A tyrosine on a loop, beside a stretch of strands bearing glutamates, histidines and hydrophobic side chains, marked the site on this Streptomyces acetyltransferase where an antibody Fv was modelled.

Target sequence: MTAVVIDNQSESRFELHEDEKLAGFAEYHAFKDEIAFLHTEIGKQFGGRGLAGRLIGTALDTARERHLKVLPYCPFVRGYITKHPEYTDLVPQDDRARFGL

Starting Fv: VH: EVQLQESGPSLVKPSQTLSLTCSVTGDPDDVNRWSWIRKFPGNKLEYMGYISSSDDTGYHPSLKSRISITRDTSKNQYYLQLNSVTTEDTATYYCARYTQPYWGQGTSVTVSS VL: DIVLTQSPATLSVTPGDSVSLSCRASQSIRFLLHWYQQKSHESPRLLIKYSYSLLSGIPSRFSGSGSGTDFTLSINSVETEDFGMYFCQQVYGFPYTFGGGTKLEIK

Modelled complex:
Amino acid sequence: MTAVVIDNQSESRFELHEDEKLAGFAEYHAFKDEIAFLHTEIGKQFGGRGLAGRLIGTALDTARERHLKVLPYCPFVRGYITKHPEYTDLVPQDDRARFGL
Amino acid sequence: EVQLQESGPSLVKPSQTLSLTCSVTGDPDDVNRWSWIRKFPGNKLEYMGYISSSDDTGYHPSLKSRISITRDTSKNQYYLQLNSVTTEDTATYYCARYTQPYWGQGTSVTVSS
Amino acid sequence: DIVLTQSPATLSVTPGDSVSLSCRASQSIRFLLHWYQQKSHESPRLLIKYSYSLLSGIPSRFSGSGSGTDFTLSINSVETEDFGMYFCQQVYGFPYTFGGGTKLEIK
């Protein structure tokens, strides 16, 4: 019932927790003023409930709050940006074409 | 602490199916990606494929026609099936976890008549 | 497939020496390269992920550098437990591939 997204900086990943159980994560690598999203996992039992969108949306909102440019190597993050194009401005203009944005 | 242990036959005849099991203990989280990697005689490593927490799989193109990776989450076990083996499939087989990447100890498989 | 070429194949050193191991990719893989260590009769151990990031528990004498096509694993003041095989792996494009390895051995 309770879903929370946290930034686990020691593991370099945003984590989605439901009822204190890990439901998914979005791994990142931060360097300088950029954050690369590298791998996303969502547990099968948590799929189809909008939880991946909460995880990725929170991660992208956090990147914006921290003034980080986003490099979406992860297909989940690219797909989310395609569906929510207000996040496209986080991706450096020179990189958008190679990520299909 | 997380431990991975590969198990299965050490000898398989050509044309048979190789079946291996990766048993995982001590892992508090079942959200991960699990991989099979093999090391040939001569120290060449090959990434065979993976299964994700959403049951998505990816297979090395050279193996795509004869490989299957599956899992049983109730047993915390991950399975490799490789059909129609030849002597070129002789290798040490490892399973590996994506995050905090623990590798199993490896299991040696010889394909020989 | 993306080919990774490691050099030298064998590197003979005395404990206390500082060394650099090379991995070159056949195309740009950005920073998406891992370094593994494999000692005799052991499983591979990840030392460095994403070119630069040292894993927890790995001694600080290990470091990684490079991006694009040229990558380096550096060991400052080699210790006796560091001898063994070192492999690079690219995670930029599937199928993921490994280099042929560098053997670090005592001189």

No structure or outcome here was measured: each effect on binding was a computational judgement of a predicted interface. Numbering runs sequentially along each chain and follows no antibody scheme.

In the starting complex, the heavy chain lay against target Phe25, His39 and Glu41 and reached Lys44, while the light chain covered target His29, Leu38 and Tyr73. Both chains met target Glu27. Each trial was made on the best design so far, called the template, and was compared with it. Replacements were carried forward only where stated.

Trial 1 made heavy-chain p.Ser52Thr+p.Ser54Tyr in CDR-H2. Both serines had grazed target Glu41, and Ser54 had also brushed Ile42 and Lys44. The pair was predicted to be damaging. Thr52 remained marginal and Tyr54 reached target Phe76, while heavy-chain Val31 lost target Leu22. The added bulk may have shifted the heavy chain, though neither replacement could be blamed individually.

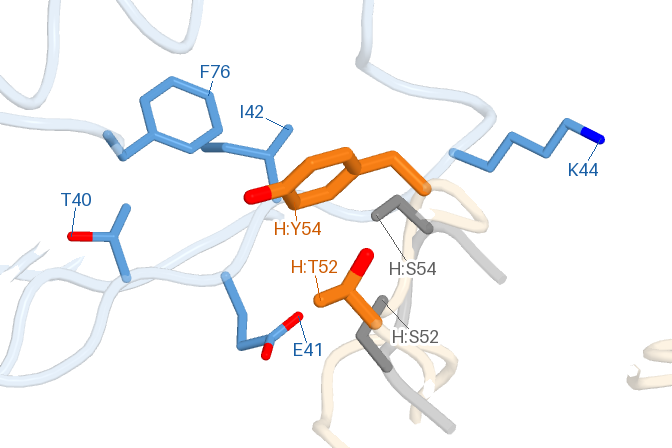
Heavy-chain p.Ser52Thr+p.Ser54Tyr near target Glu41, Ile42, Lys44 and Phe76, with old side chains gray, new ones orange and target residues blue. Each close-up shows one of several predicted models, with close polar atoms joined by dashes; the text follows the consensus of the predictions, so the two can differ.

Trial 2 combined heavy-chain p.Ser53Arg with light-chain p.Phe31Val. Ser53 had used its backbone to hydrogen-bond with target Glu41 and the Lys44 backbone, and Phe31 had rested against target His29, Ala36, Leu38 and Tyr73. This variant was far less likely to bind, by the model, and could not be placed reliably on the target. Crowding by arginine, the missing aromatic ring, or both could have been responsible.

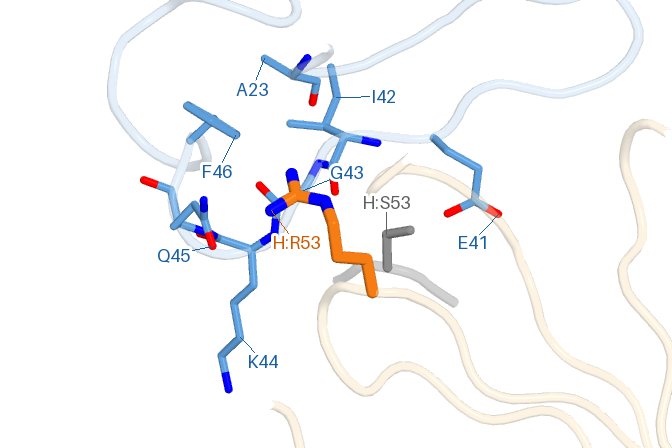
Heavy-chain p.Ser53Arg laid onto the template's pose, beside target Glu41 through Phe46.

Trial 3 introduced light-chain p.Phe31Leu+p.Tyr50Asn. Next to the patch covered by Phe31, Tyr50 of CDR-L2 had hydrogen-bonded to target Glu27 and lain against Glu27 and Leu38. The replacements were expected to hurt. Leu31 left its patch for the target's own Phe31, and Asn50 settled against target His29 without the Glu27 bond. The smaller side chains apparently could not cover the same surface.

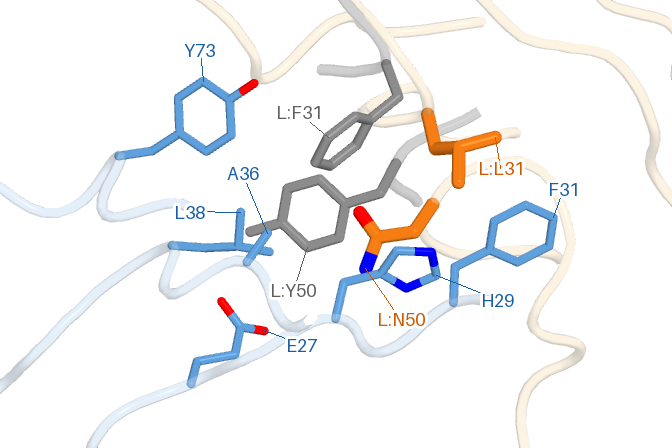
Light-chain p.Phe31Leu+p.Tyr50Asn with target Glu27, His29, Phe31, Leu38 and Tyr73.

Trial 4 tested heavy-chain p.Asn32His, at a CDR-H1 position that had only skimmed target Phe25 and Glu41. It was predicted to be tolerated, without gain. His32 stayed peripheral. Heavy-chain Arg33 gained a hydrogen bond to target His39 and a salt bridge to Glu41, while heavy-chain Tyr98 lost target Glu27, and these shifts may have cancelled.

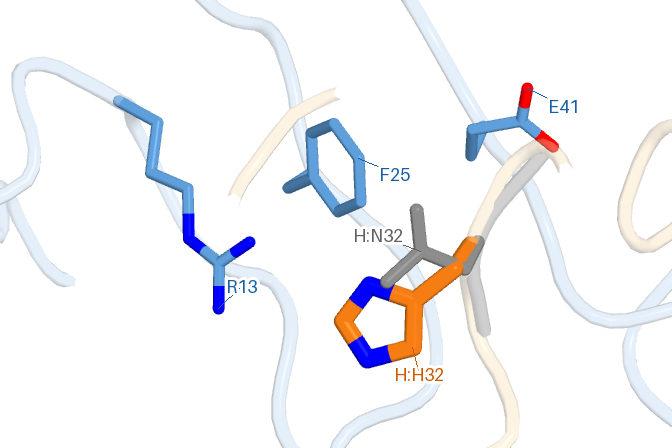
Heavy-chain p.Asn32His near target Arg13, Phe25 and Glu41.

Trial 5 paired heavy-chain p.Asp55Asn with light-chain p.Tyr50Phe. Asp55 had formed a salt bridge with target Lys44, and Tyr50 a hydrogen bond with target Glu27. By the model, the variant was less likely to bind. Asn55 hardly reached Lys44, and Phe50 kept only target Leu38. Both replacements preserved shape, which suggested that the charge, the hydroxyl or both had mattered.

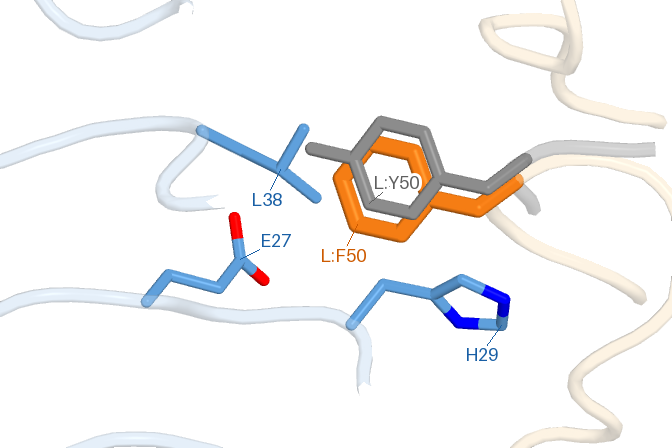
Light-chain p.Tyr50Phe with target Glu27, His29 and Leu38.

Trial 6 joined heavy-chain p.Thr99Ile to light-chain p.Phe31Tyr. Thr99 of CDR-H3 had leaned on target Phe25, and Phe31 had covered the patch around target Leu38. The model predicted damage. Ile99 still met Phe25, but Tyr31 retained only target His29. A hydroxyl may have been hard to accommodate in that largely nonpolar patch, although it was not tested alone.

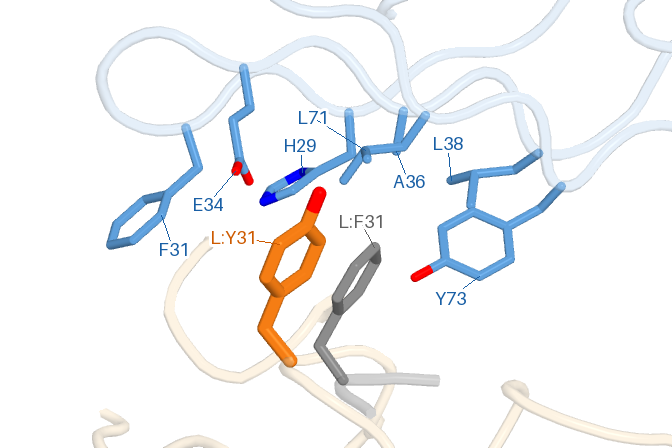
Light-chain p.Phe31Tyr among target His29, Ala36, Leu38 and Tyr73.

In trial 7, heavy-chain p.Arg33Tyr replaced a CDR-H1 arginine that had lain against target His39. It was predicted to be severely damaging, and no dependable pose emerged. A rigid, uncharged ring probably fitted poorly where a flexible, positive side chain had sat near target Glu41.

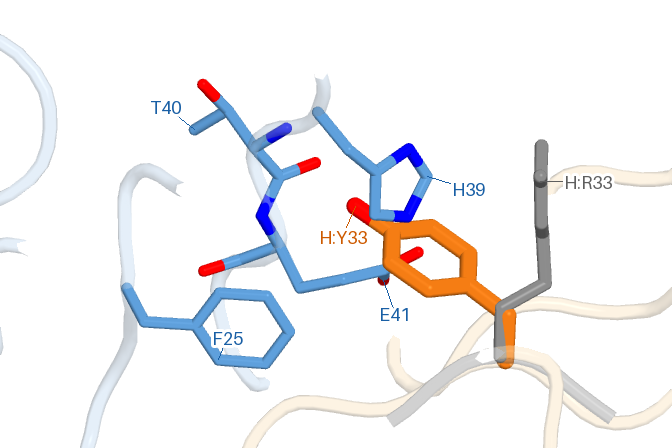
Heavy-chain p.Arg33Tyr superimposed on the template's pose, near target Phe25, His39 and Glu41.

Trial 8 made heavy-chain p.Arg33Lys+p.Ser53Pro, altering the contact with target His39 and the backbone that had bonded to target Glu41 and Lys44. The combination was expected to hurt. Lys33 kept His39 and formed a salt bridge with Glu41, but Pro53 merely rested on Glu41, and heavy-chain Tyr98 lost target Glu27. Proline has no backbone NH and restricts loop shape, which plausibly cost position 53 its hydrogen bonds.

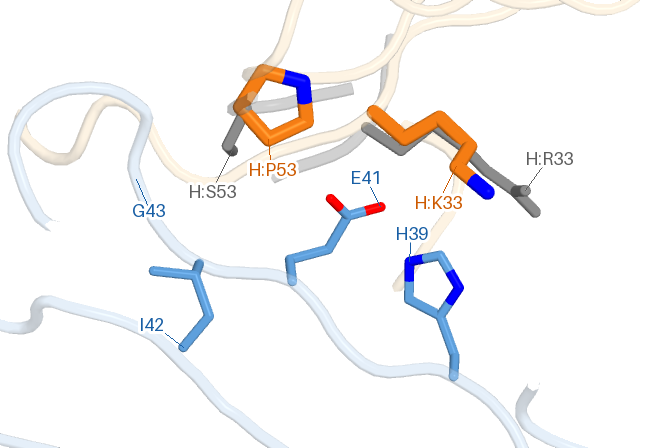
Heavy-chain p.Arg33Lys+p.Ser53Pro with target His39, Glu41, Ile42 and Gly43.

Trial 9 combined heavy-chain p.Ser53Thr with light-chain p.Arg30Gln. Ser53 had bonded to target Glu41 and Lys44, while Arg30 of CDR-L1 had sat near the similarly charged target Arg98. The resulting Fv was less likely to bind, by the model. Gln30 hydrogen-bonded to target Tyr73. Thr53 held Glu41 and pressed against Ile42 and Gly43, but lost the Lys44 bond, so its extra methyl group may have displaced the loop.

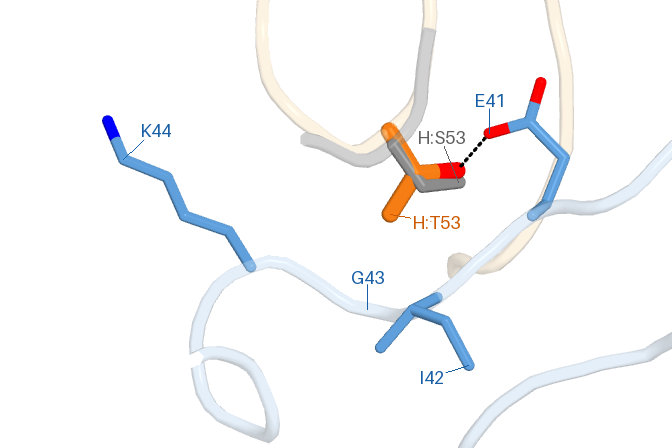
Heavy-chain p.Ser53Thr beside target Glu41, Ile42, Gly43 and Lys44.

Trial 10 tested light-chain p.Tyr92Leu in CDR-L3, where tyrosine had made no consistent contact with the target. The replacement was predicted to be advantageous, and this variant became the template. Leu92 packed against target Tyr73, probably because its shorter, branched side chain could settle on the ring. Light-chain Tyr50 lost some packing against target Glu27.

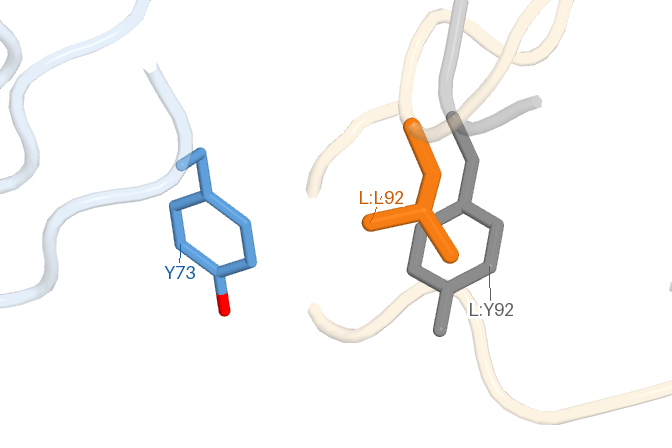
Light-chain p.Tyr92Leu next to target Tyr73.

Trial 11 made heavy-chain p.Ser53Arg alone. In the new template, Ser53 had hydrogen-bonded to target Glu41 and to the backbones of Ile42 and Lys44. Arginine was expected to hurt badly, and the model found no trustworthy placement. A long side chain seemed incompatible with so close an approach to the target backbone, which could also have accounted for trial 2.

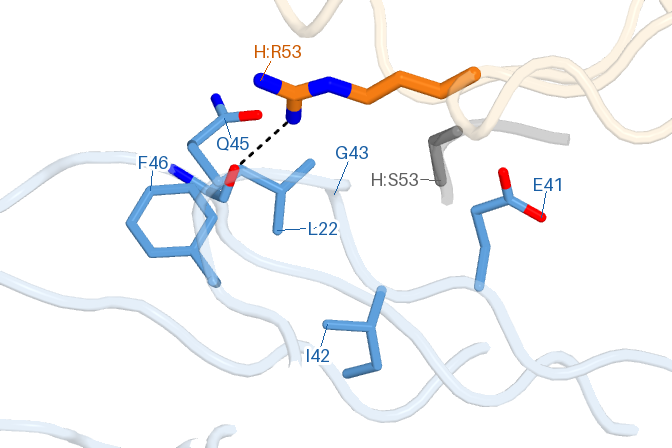
Heavy-chain p.Ser53Arg near target Leu22, Glu41, Ile42, Gly43 and Phe46.

Trial 12 introduced heavy-chain p.Ser52Asn, where serine had made glancing contact with target Glu41. Predicted binding was essentially unchanged. Asn52 was equally marginal, heavy-chain Ser54 gained a hydrogen bond to the target Ile42 backbone, and light-chain Tyr50 lost target His29. Position 52 appeared to contribute little directly.

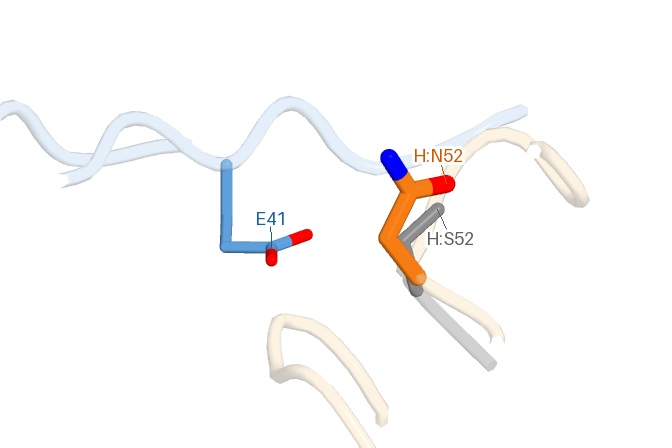
Heavy-chain p.Ser52Asn beside target Glu41.

In trial 13, light-chain p.Leu92Ala shortened the side chain that had packed against target Tyr73. The model rated the variant less likely to bind. Ala92 made no lasting target contact and no other contacts changed, supporting the inference that leucine had helped by reaching the ring.

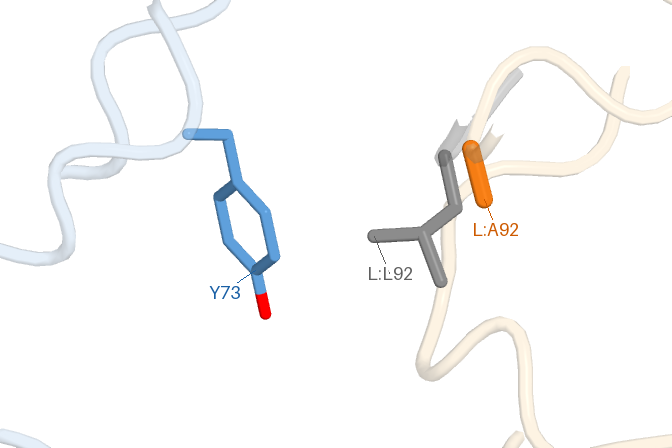
Light-chain p.Leu92Ala next to target Tyr73.

Trial 14 paired heavy-chain p.Tyr98Asn with light-chain p.Arg30Leu. Tyr98 had hydrogen-bonded to target Glu27 and lain against Glu27 and His39. In this template, Arg30 had formed salt bridges with target Glu34 and Asp95 while remaining close to Arg98. The pair was predicted to be highly damaging. Asn98 lost steady contact with the target, and Leu30 traded the salt bridges for packing on target Tyr73. Removing the central tyrosine was the likelier cause, but the effects were not separated.

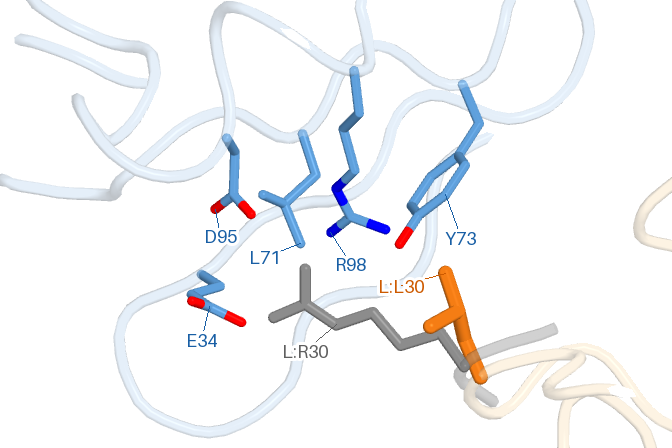
Light-chain p.Arg30Leu among target Glu34, Tyr73, Asp95 and Arg98.

Trial 15 made heavy-chain p.Arg33Ser+p.Ser53Ala, at the positions that had met target His39 and the segment from Glu41 to Lys44. These replacements were expected to hurt. Ser33 hydrogen-bonded to Glu41 but left His39, and Ala53 kept only its backbone bond to Glu41. Heavy-chain Tyr98 again lost target Glu27, suggesting that the disturbance had spread beyond the replaced residues.

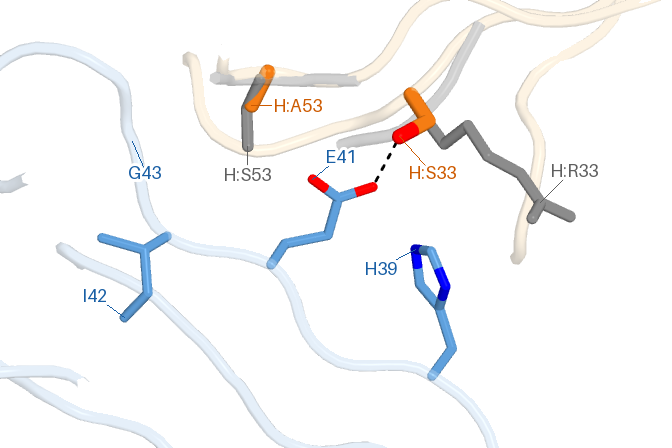
Heavy-chain p.Arg33Ser+p.Ser53Ala with target His39, Glu41, Ile42 and Gly43.

Trial 16 combined heavy-chain p.Thr99Pro with light-chain p.Arg30Asp. Thr99 had touched target Phe25, and Arg30 had bridged to target Glu34 and Asp95 while facing Arg98. This Fv was more likely to bind, by the model, and both replacements entered the template. Pro99 kept Phe25. Asp30 formed a salt bridge with Arg98, and both hydrogen-bonded to and packed against target Tyr73. Turning repulsion into attraction was a plausible reason, though proline may also have helped by stiffening CDR-H3.

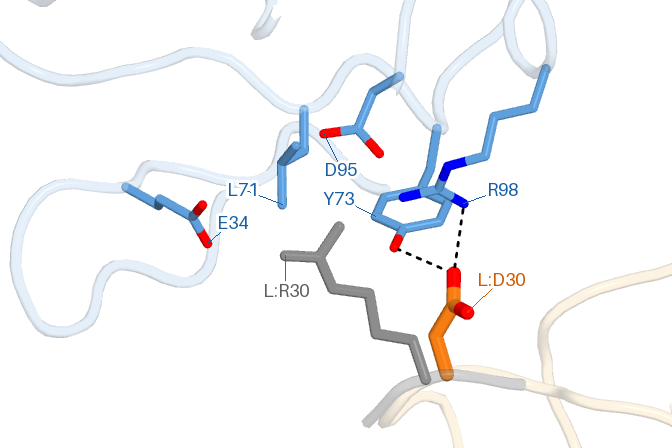
Light-chain p.Arg30Asp among target Glu34, Tyr73, Asp95 and Arg98.

Trial 17 joined heavy-chain p.Ser53Ala to light-chain p.Leu92Phe. Ser53 had bonded to target Glu41, Ile42 and Lys44, and Leu92 had rested on target Tyr73. The pair was predicted to be tolerated but offered no advantage. Ala53 preserved the backbone bonds to Glu41 and Lys44, so small size seemed to matter more than the hydroxyl. Phe92 only brushed Tyr73, a loss perhaps offset by gains that included light-chain Phe31 packing on target Leu38 and light-chain Lys49 bridging to target Glu27.

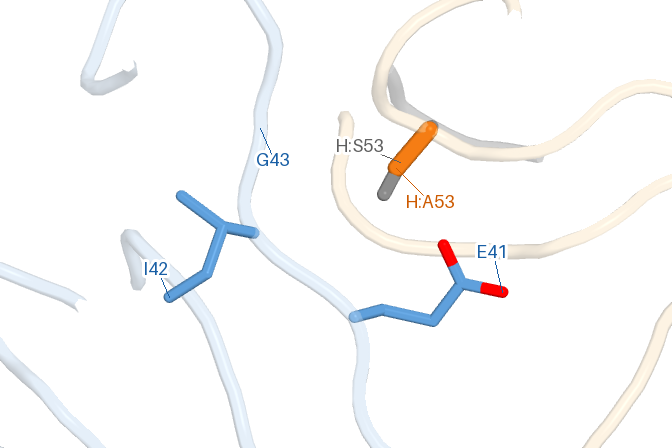
Heavy-chain p.Ser53Ala beside target Glu41, Ile42 and Gly43.

Trial 18 introduced light-chain p.Ser51Ala+p.Ser53Thr in CDR-L2. Ser51 had made no regular target contact, and Ser53 had just grazed target His29. The replacements were expected to help, and both were carried forward. Their own contacts were unchanged and did not explain the result. Light-chain Phe31 and Leu32 gained packing on target Leu38, as did heavy-chain Tyr98 on target Glu27, while the heavy chain lost contacts at target Leu22, Ala23 and Glu41. A subtle reseating of the Fv was one possibility.

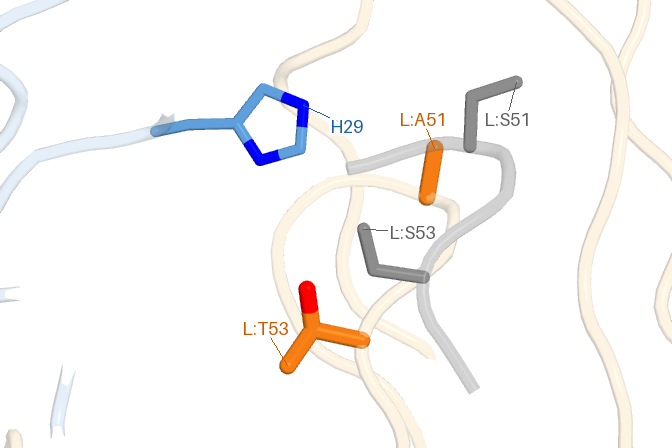
Light-chain p.Ser51Ala+p.Ser53Thr near target His29.

That variant was the best overall, carrying heavy-chain p.Thr99Pro and light-chain p.Arg30Asp+p.Ser51Ala+p.Ser53Thr+p.Tyr92Leu. Its interface was predicted with confidence, and by the model it was far more likely to bind than the starting Fv.

Final Fv: VH: EVQLQESGPSLVKPSQTLSLTCSVTGDPDDVNRWSWIRKFPGNKLEYMGYISSSDDTGYHPSLKSRISITRDTSKNQYYLQLNSVTTEDTATYYCARYPQPYWGQGTSVTVSS VL: DIVLTQSPATLSVTPGDSVSLSCRASQSIDFLLHWYQQKSHESPRLLIKYAYTLLSGIPSRFSGSGSGTDFTLSINSVETEDFGMYFCQQVLGFPYTFGGGTKLEIK

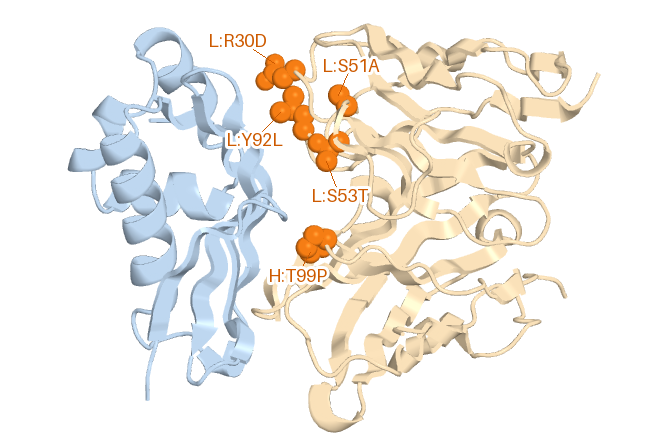
The whole final complex, with the target pale blue, the Fv pale orange and side chains that differ from the start as orange spheres.

On the light chain, the predictions favored surrounding target Tyr73 with phenylalanine at position 31, leucine at 92 and aspartate at 30, where it could also pair with target Arg98. Leucine at 92 had the clearest support, outdoing both tyrosine and alanine in single replacements. Across the strands, they favored keeping light-chain Tyr50 and heavy-chain Tyr98, whose rings covered target Leu38 and His39, respectively, while hydrogen-bonding to Glu27. Light-chain Lys49 supplied a complementary charge there, and heavy-chain Val31 and Pro99 covered target Phe25.

Elsewhere on the heavy chain, the predictions favored arginine at 33 against target His39, a small residue at 53 with its backbone free to bond to target Glu41 and Lys44, and aspartate at 55 opposite Lys44. The clearest things to avoid were arginine at heavy-chain 53 and tyrosine at heavy-chain 33. Variants that replaced light-chain Phe31 or either Glu27-binding tyrosine also fared worse, although each carried another replacement. New contacts alone were a poor guide: a salt bridge between heavy-chain Arg33 and target Glu41 appeared in better, neutral and worse variants alike, and the predictions generally favored additions that left the backbone bonds and aromatic core in place.